# Nanobody variants against a PadR family regulator

The target was a PadR family transcriptional regulator from Sporomusaceae.

Target sequence: MPHRTEDYQTWVKVITALFILSILEEGAAHGNKINEEIKRRTDKMLNPNPNVLYPLLRVMEEKGYIAGSWDNVSTRNKRVYTINDCGKASIPALREKVDQHLCAAEQKLKMIRSSLLARSQEEKE

Starting nanobody (VHH), numbered sequentially along the chain: EVQLVESGGGVVQPGGSLRLSCAASGFTFSSYFTFWYRQAAGIERELIATILVSGGTHYVDSVKGRFTISRDNSENTMYLQMNSLRAEDTGLYYCARDDDKGLGPDYWGQGTLVTVSS

In silico complex, binder last:
């Protein structure tokens, strides 16, 4: 049987990465501001904790999408992130990847609804 | 096993053209997002072109109108047609395939060298 939980967590990671890139296109930000913006943009539907967000930011740095630097003027030792040209160029492919998976998920949900609520679907036809 | 092999690199004068090829084994190009990257000396690899599963294409601004990514599904080969080449296009060119669950390419070829010089 397919492992929906692993597939879901994988796609939440890709969706979160796309949000991070979109936020950083608007300006450099610390990790806590990034998290606050994800919550705001998704009406709190996504709220990644630091144990999820910071590893993802590290992977995105390793892939060359973003760059991090330490804020030397702050005693709080916060890491500031910026988007690279490679990160900007990756956005169209990531958008289509997310869209294709969302479309596939919507079709599965439509089929499940049709199977469980067949009368409402037949009335539409 | 997934393998990607680039070819077609060489030395060309400014304004010239070159066509790169990427042969794949272990997967079909039409089933994955695939990419061309390049790496100039002292610079990180940069994405330059993408072909999507849908067949849609995307380019970075520096190559738009000059480079064309394409694939031939019957030969399972991806191409990069490079026209109006400039000195700044010099570098090692890689084809790459997306991981089906990842954030971008996890499979790379060895690269093919393109040198644009007079």
């Amino acid at each position: 049987m397919p492992h929906r939980t692993e597939d879901y967590q994988t796609w939440v990671k890709v969706i979160t990465a796309l949000f991070i890139l979109s936020i950083l296109e608007e300006g450099a930000a610390h990790g806590n501001k990034i998290n606050e913006e994800i919550k705001r943009r998704t009406d709190k539907m996504l709220n990644p904790n630091p144990n999820v967000l910071y590893p993802l930011l590290r992977v995105m740095e390793e892939k060359g999408y973003i760059a991090g630097s330490w804020d030397n003027v702050s005693t709080r030792n916060k890491r500031v992130y910026t988007i690279n040209d490679c990160g900007k160029a990756s956005i169209p492919a990531l958008r289509e990847k997310v869209d294709q998976h969302l479309c596939a998920a919507e079709q599965k949900l439509k089929m499940i609804r049709s199977s469980l609520l067949a009368r409402s679907q037949e009335e539409k036809e | 096993e997934v393998q990607l092999v680039e070819s077609g690199g060489g030395v060309v004068q400014p304004g010239g053209s070159l066509r790169l090829s990427c042969a794949a084994s272990g997967f079909t190009f039409s089933s994955y997002f695939t990419f061309w990257y390049r790496q100039a000396a002292g610079i990180e690899r940069e994405l330059i072109a993408t072909i999507l599963v849908s067949g849609g294409t995307h380019y970075v601004d520096s190559v738009k109108g000059r480079f064309t990514i394409s694939r031939d599904n019957s030969e399972n080969t991806m191409y990069l047609q490079m026209n109006s080449l400039r000195a700044e296009d010099t570098g090692l060119y890689y084809c790459a395939r997306d991981d089906d669950k990842g954030l971008g390419p996890d499979y790379w070829g060895q690269g093919t060298l393109v040198t644009v010089s007079s």

All structures and all changes in binding were computed predictions, and none was checked by experiment.

## CDR2 and CDR3 side chains

The first variant, L52R/D99W, used the starting nanobody as its template. In the binder's CDR2, Leu52 had rested against target Ala93 and Glu96, while Asp99 in CDR3 had formed a backbone hydrogen bond with target Lys97. Computed binding went down, and neither edit was kept. The variant could not be placed reliably on the target, and the effects of the two larger side chains could not be separated.

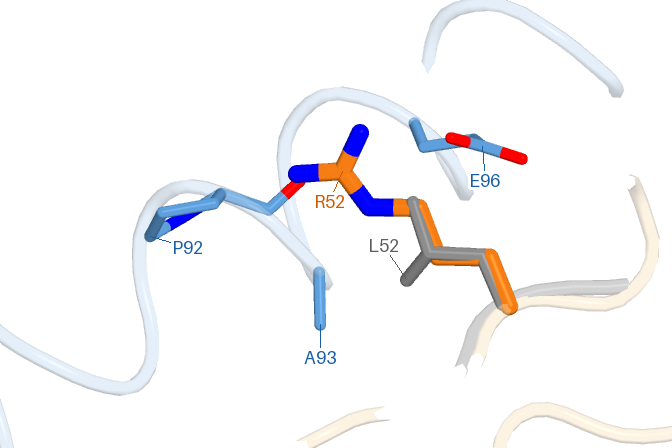
L52R overlaid on the template's pose, with the old side chain in gray, the new one in orange, and target Pro92, Ala93 and Glu96 in blue. Dashes in these pictures mark polar contacts in a single prediction; a bond that most other predictions lack is treated as absent in the text.

G102N added a side chain to a CDR3 glycine whose backbone was hydrogen-bonded to target Lys97. Predicted binding stayed about the same, so the template retained Gly102. Asn102 made the same bond, which suggested that the position had room for a side chain but gained nothing from a small polar one.

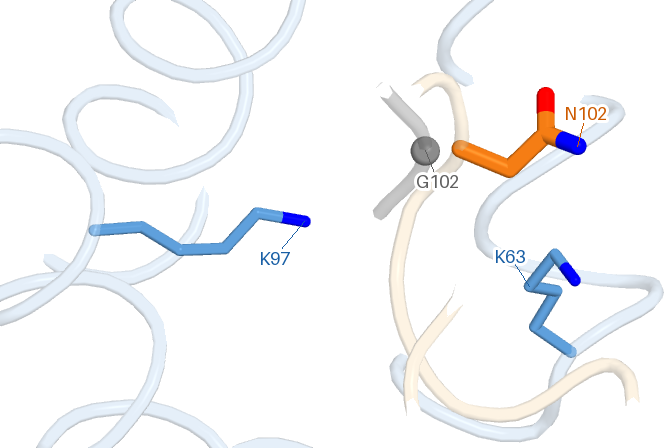
G102N shown with target Lys63 and Lys97.

D98N replaced the binder's Asp98, a CDR3 residue that formed a salt bridge with target Lys97. This variant was predicted to bind more weakly and was set aside. No dependable pose emerged. Because asparagine has nearly the shape of aspartate but is neutral, the missing negative charge was the likely cause.

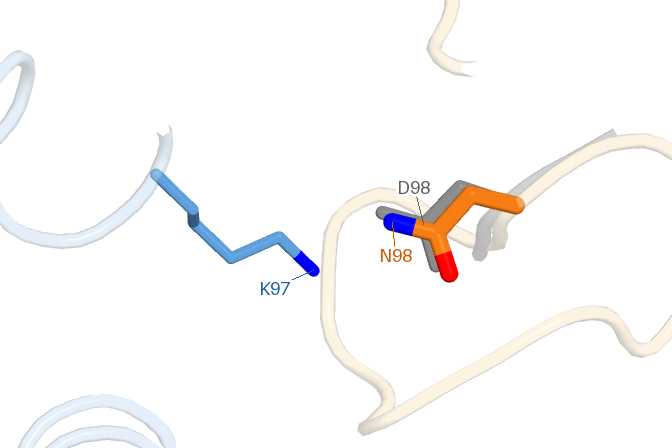
D98N beside target Lys97.

In K101N, the edited CDR3 lysine had formed a salt bridge with target Asp7 and lain against Thr10. Computed binding was essentially unchanged, and the edit was not carried forward. Asn101 still touched Thr10 but lacked the salt bridge. That charge pair apparently contributed little, as is common when water can readily solvate both partners.

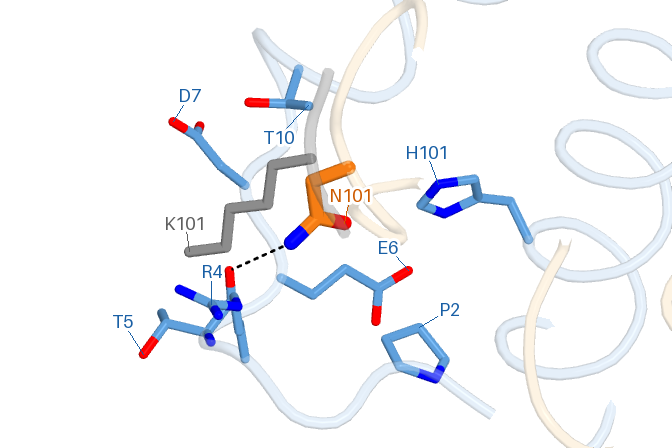
K101N with the target's N-terminal residues, including Asp7 and Thr10.

V53T altered a CDR2 valine that only grazed target Glu96 and Gln100. Computed binding went up, and this variant became the template. Thr53 formed a hydrogen bond to Gln100, while the binder's neighboring Ser54 lost its backbone hydrogen bond to Glu96. Threonine resembles valine with a hydroxyl in place of a methyl group, and it probably suited this polar stretch of helix better without needing more space.

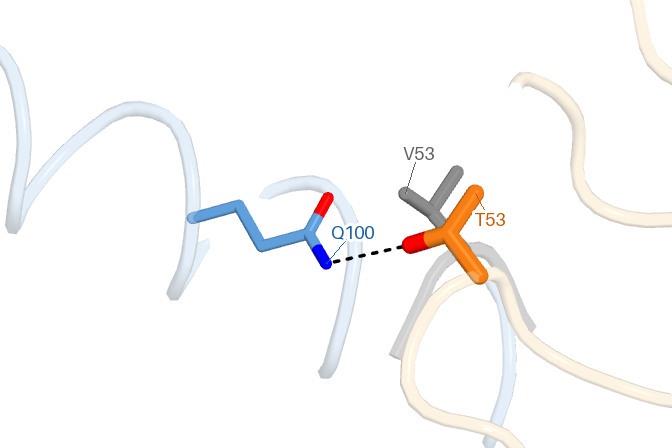
V53T next to target Gln100.

## Contacts along the target helix from Ala89 to Gln100

F33K/D98Y changed CDR1 and CDR3 together. The binder's Phe33 had lain across target Ala93, Glu96, Lys97 and Gln100, and Asp98 had paired with Lys97. By the model, the variant was far less likely to bind, and it was dropped. Its position on the target was uncertain. Removing an acid and adding a positive charge near Lys97 plausibly caused repulsion on top of the lost ring packing, although neither edit could be blamed individually.

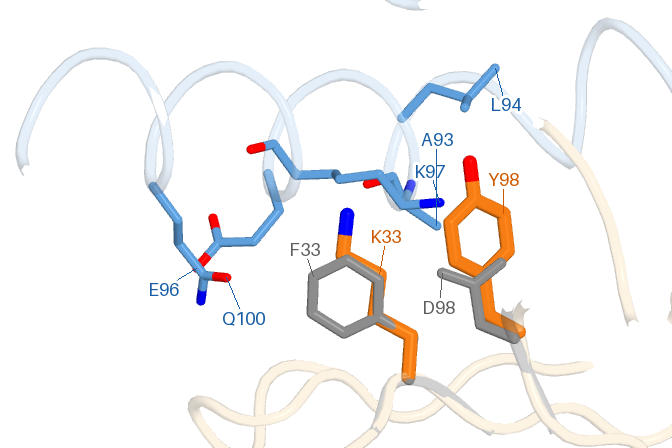
F33K/D98Y superimposed on the template's pose, with target Ala93, Leu94, Glu96, Lys97 and Gln100.

T50V/H58Q edited the binder's CDR2, where Thr50 had made marginal contact with target Ala93 and His58 had leaned on Pro92. Weaker binding was predicted, and the template stayed as it was. There was no trustworthy structure from which to read new contacts. Rings often stack well against proline, so losing His58 may have mattered, but the valine could also have been responsible.

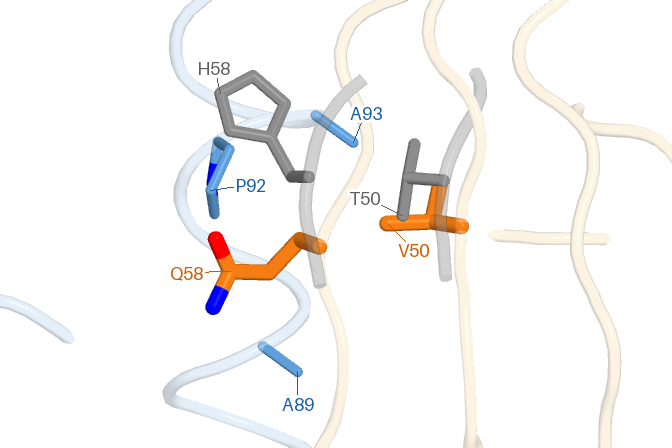
T50V/H58Q near target Ala89, Pro92 and Ala93.

F33Y added a hydroxyl to the binder ring that covered target Ala93, Glu96, Lys97 and Gln100. Computed binding fell sharply, and Phe33 was retained. The model did not settle on a bound arrangement. One possible explanation was that the ring occupied a close-fitting site where an added polar group was costly to bury.

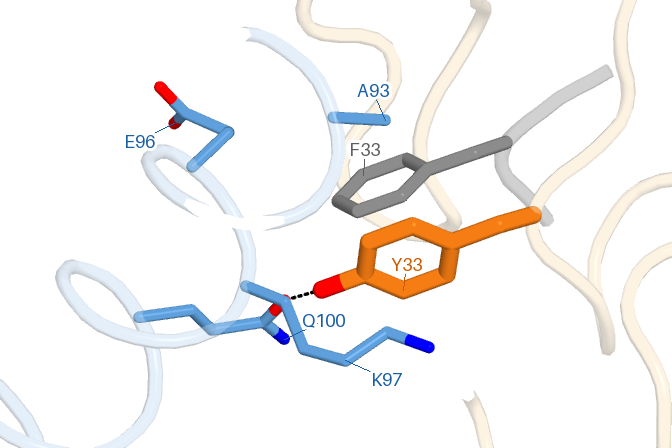
F33Y with target Ala93, Glu96, Lys97 and Gln100.

L52Y put an aromatic residue in place of the CDR2 leucine that contacted target Ala93 and Glu96. The variant was predicted to bind more tightly and became the template, now carrying L52Y/V53T. Tyr52 touched the same target residues, so no new partner explained the gain. Its broad, flat ring may have covered the alanine methyl group and the carbon chain of the glutamate more fully than leucine had.

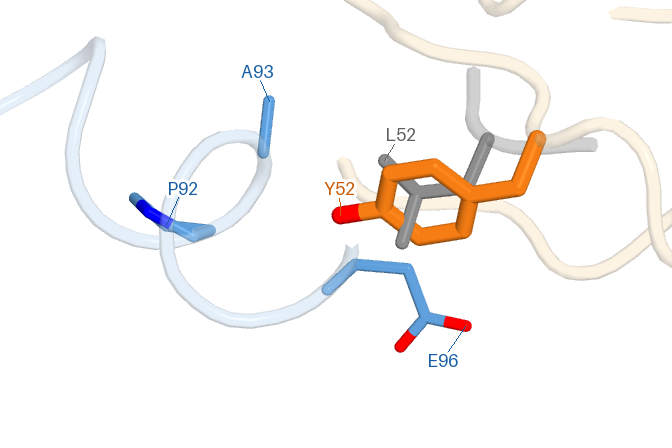
L52Y alongside target Pro92, Ala93 and Glu96.

F33Y was then made on the Tyr52 template, in which Phe33 still sat against target Ala93, Glu96, Lys97 and Gln100. Predicted binding was again much weaker, and the edit was rejected. This time Tyr33 could be placed, and it kept those contacts while hydrogen-bonding to Gln100 and to the backbone of Glu96 and Lys97. Elsewhere, binder Pro105 gained a backbone hydrogen bond to target Lys63, and binder Phe35 lost contact with Ala93. The added bonds did not account for the outcome. They may have failed to repay the cost of stripping water from the hydroxyl and disturbing nearby packing.

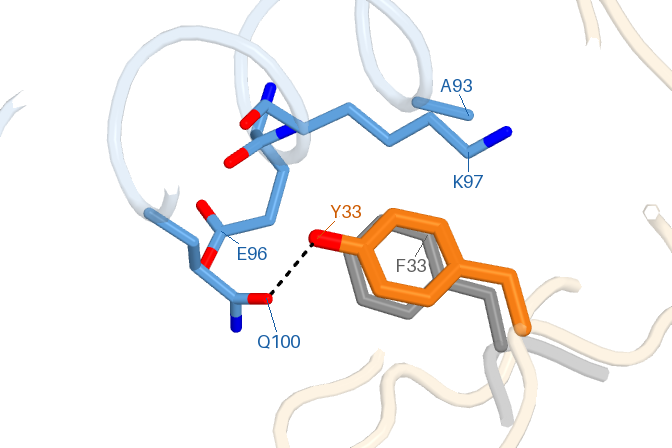
F33Y on the Tyr52 template, with target Ala93, Glu96, Lys97 and Gln100.

F33N exchanged the same phenylalanine, spanning target Ala93 to Gln100, for a short polar amide. The model made this variant much less likely to bind, and it was discarded. No reliable complex was obtained, but asparagine was probably too small and too polar to replace the ring's surface against the helix.

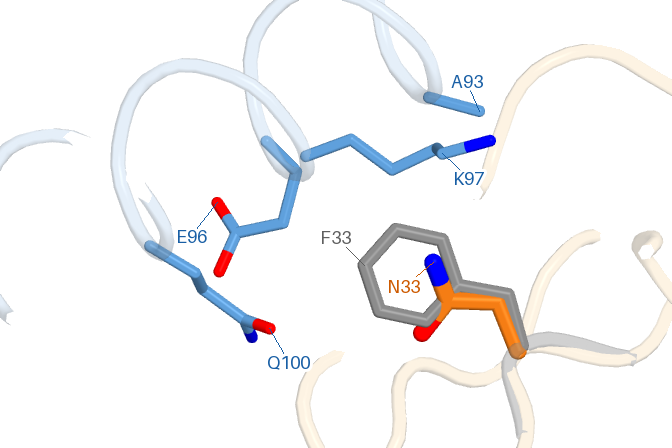
F33N laid onto the template's pose, with target Ala93, Glu96, Lys97 and Gln100.

D98A removed the binder carboxylate that paired with target Lys97, leaving a methyl side chain. Computed binding dropped steeply, so Asp98 stayed. Although the variant's pose was unresolved, the result agreed with D98N in suggesting that Lys97 needed a negatively charged partner here.

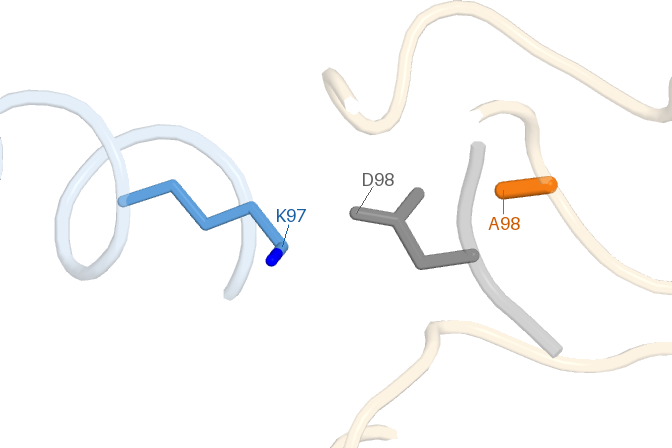
D98A opposite target Lys97.

## The CDR3 tip and CDR1

S31D/G102W combined an edit at binder Ser31, a CDR1 residue with no persistent target contact, and one at Gly102, whose backbone bonded to target Lys97. Computed binding rose, and both edits entered the template. Trp102 preserved the backbone bond and added packing against Thr10, Lys13 and Val14 on the target's N-terminal helix. The backbone hydrogen bond of binder Leu103 switched from target Tyr65 to Lys63, while Asp31 made no lasting contact. The large indole ring, covering surface that glycine could not reach, was a plausible source of the gain, but neither edit was tested alone.

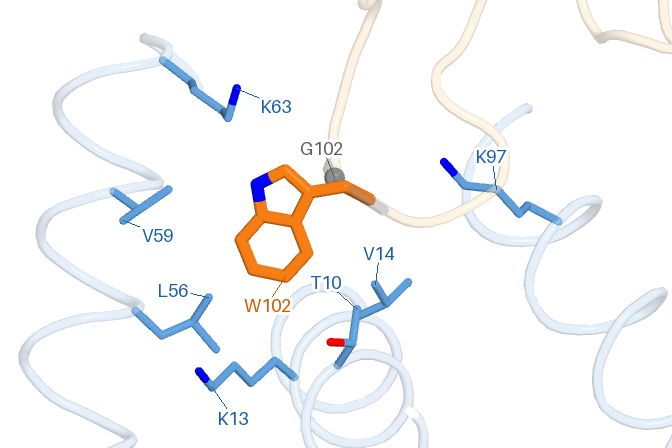
G102W among target residues including Thr10, Lys13, Val14 and Lys97.

L103H changed the CDR3 leucine that nestled among target Val14, Ala17, Lys63 and Leu94 and bonded through its backbone to Lys63. The variant was predicted to bind far more weakly and was not kept. It yielded no convincing pose. The largely nonpolar pocket probably offered poor hydrogen-bonding partners for the ring nitrogens of histidine.

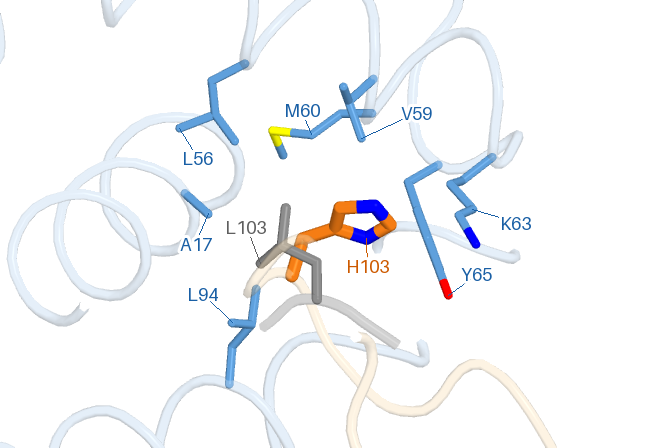
L103H with surrounding target residues, including Ala17, Lys63, Tyr65 and Leu94.

D98A was repeated on the Trp102 template, where Asp98 still formed its salt bridge with target Lys97. Once more, computed binding went down by a wide margin, and the template was unchanged. The bound geometry remained uncertain. The added packing at the CDR3 tip apparently could not substitute for this charge pair.

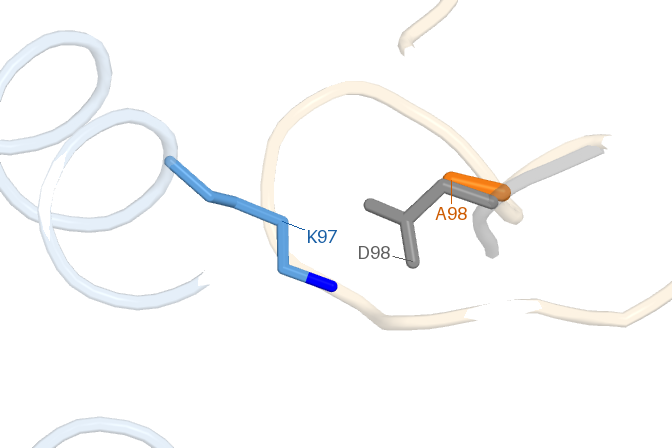
D98A overlaid on the pose of the Trp102 template, with target Lys97.

D100L placed a hydrophobic residue at the binder's Asp100, which had only brushed target Trp11 and Lys97. By the model, this variant was far less likely to bind, and Asp100 was retained. Leu100 touched the same residues just as lightly, but its neighbors shifted. Binder Trp102 lost its packing against target Thr10 and Val14, and binder Leu103 lost target Leu94 while regaining a backbone hydrogen bond to Tyr65. Asp100 may therefore have helped to hold the loop in a shape that seated those side chains.

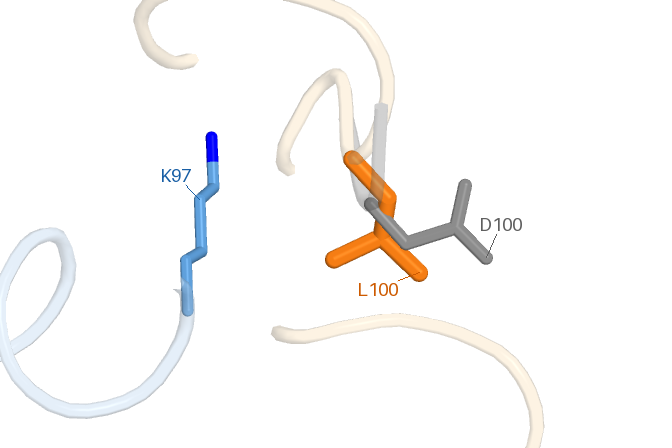
D100L near target Lys97.

F33V substituted a small branched hydrophobic residue for the CDR1 ring lying on target Ala93, Glu96, Lys97 and Gln100. A large fall in computed binding followed, and the edit was dropped. Val33 reached only Ala93, and binder Phe35 lost its contact with that residue. Binder Leu47 moved from target Ala89 to Cys86, while binder Tyr52 left Glu96, met Pro92 and hydrogen-bonded to the backbone of Ala89. This rearrangement suggested that nonpolar character alone was insufficient and that position 33 also needed the reach of a ring.

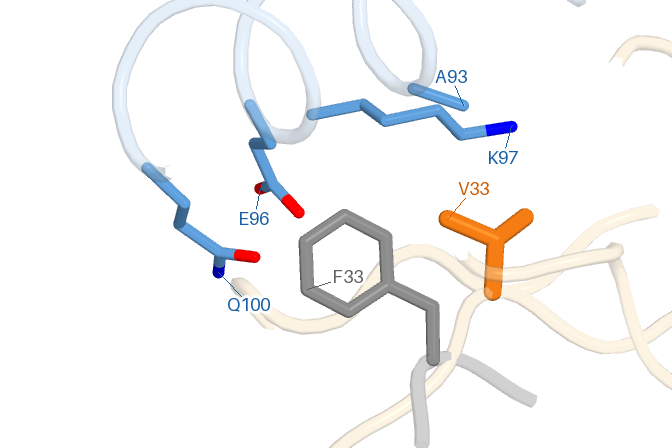
F33V facing target Ala93, Glu96, Lys97 and Gln100.

## The interface as a whole

The highest-ranked design carried S31D/L52Y/V53T/G102W. It was predicted to bind much more tightly than the starting nanobody, although its interface was modelled with only moderate confidence.

Final sequence: EVQLVESGGGVVQPGGSLRLSCAASGFTFSDYFTFWYRQAAGIERELIATIYTSGGTHYVDSVKGRFTISRDNSENTMYLQMNSLRAEDTGLYYCARDDDKWLGPDYWGQGTLVTVSS

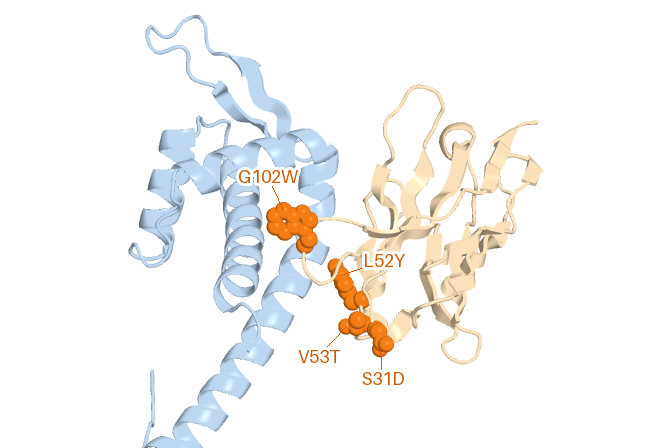
The final complex, with the target in pale blue, the binder in pale orange, and side chains that differ from the start as orange spheres.

Along the target helix bearing Ala93, Glu96, Lys97 and Gln100, the predictions favored a binder with phenylalanine at position 33 and a negatively charged aspartate at 98 to pair with Lys97. Beside these, they preferred a broad tyrosine ring at 52 and a small hydroxyl-bearing threonine at 53, directed toward Gln100. At the CDR3 tip, they favored a nonpolar leucine at 103 in the pocket lined by target Val14, Ala17 and Leu94, and aspartate at 100, probably for loop shape. Tryptophan at 102, against the target's N-terminal helix, was favored in combination with Asp31, whereas the positive charge at binder position 101 appeared dispensable.

The changes to avoid, according to the predictions, were shrinking Phe33 or adding a hydroxyl to it, removing the charge of Asp98, putting polar histidine at 103 and putting leucine at 100. The pairs L52R/D99W and T50V/H58Q were also disfavored. Overall, the modelled target preferred closely fitted aromatic and aliphatic side chains around an intact salt bridge to its Lys97.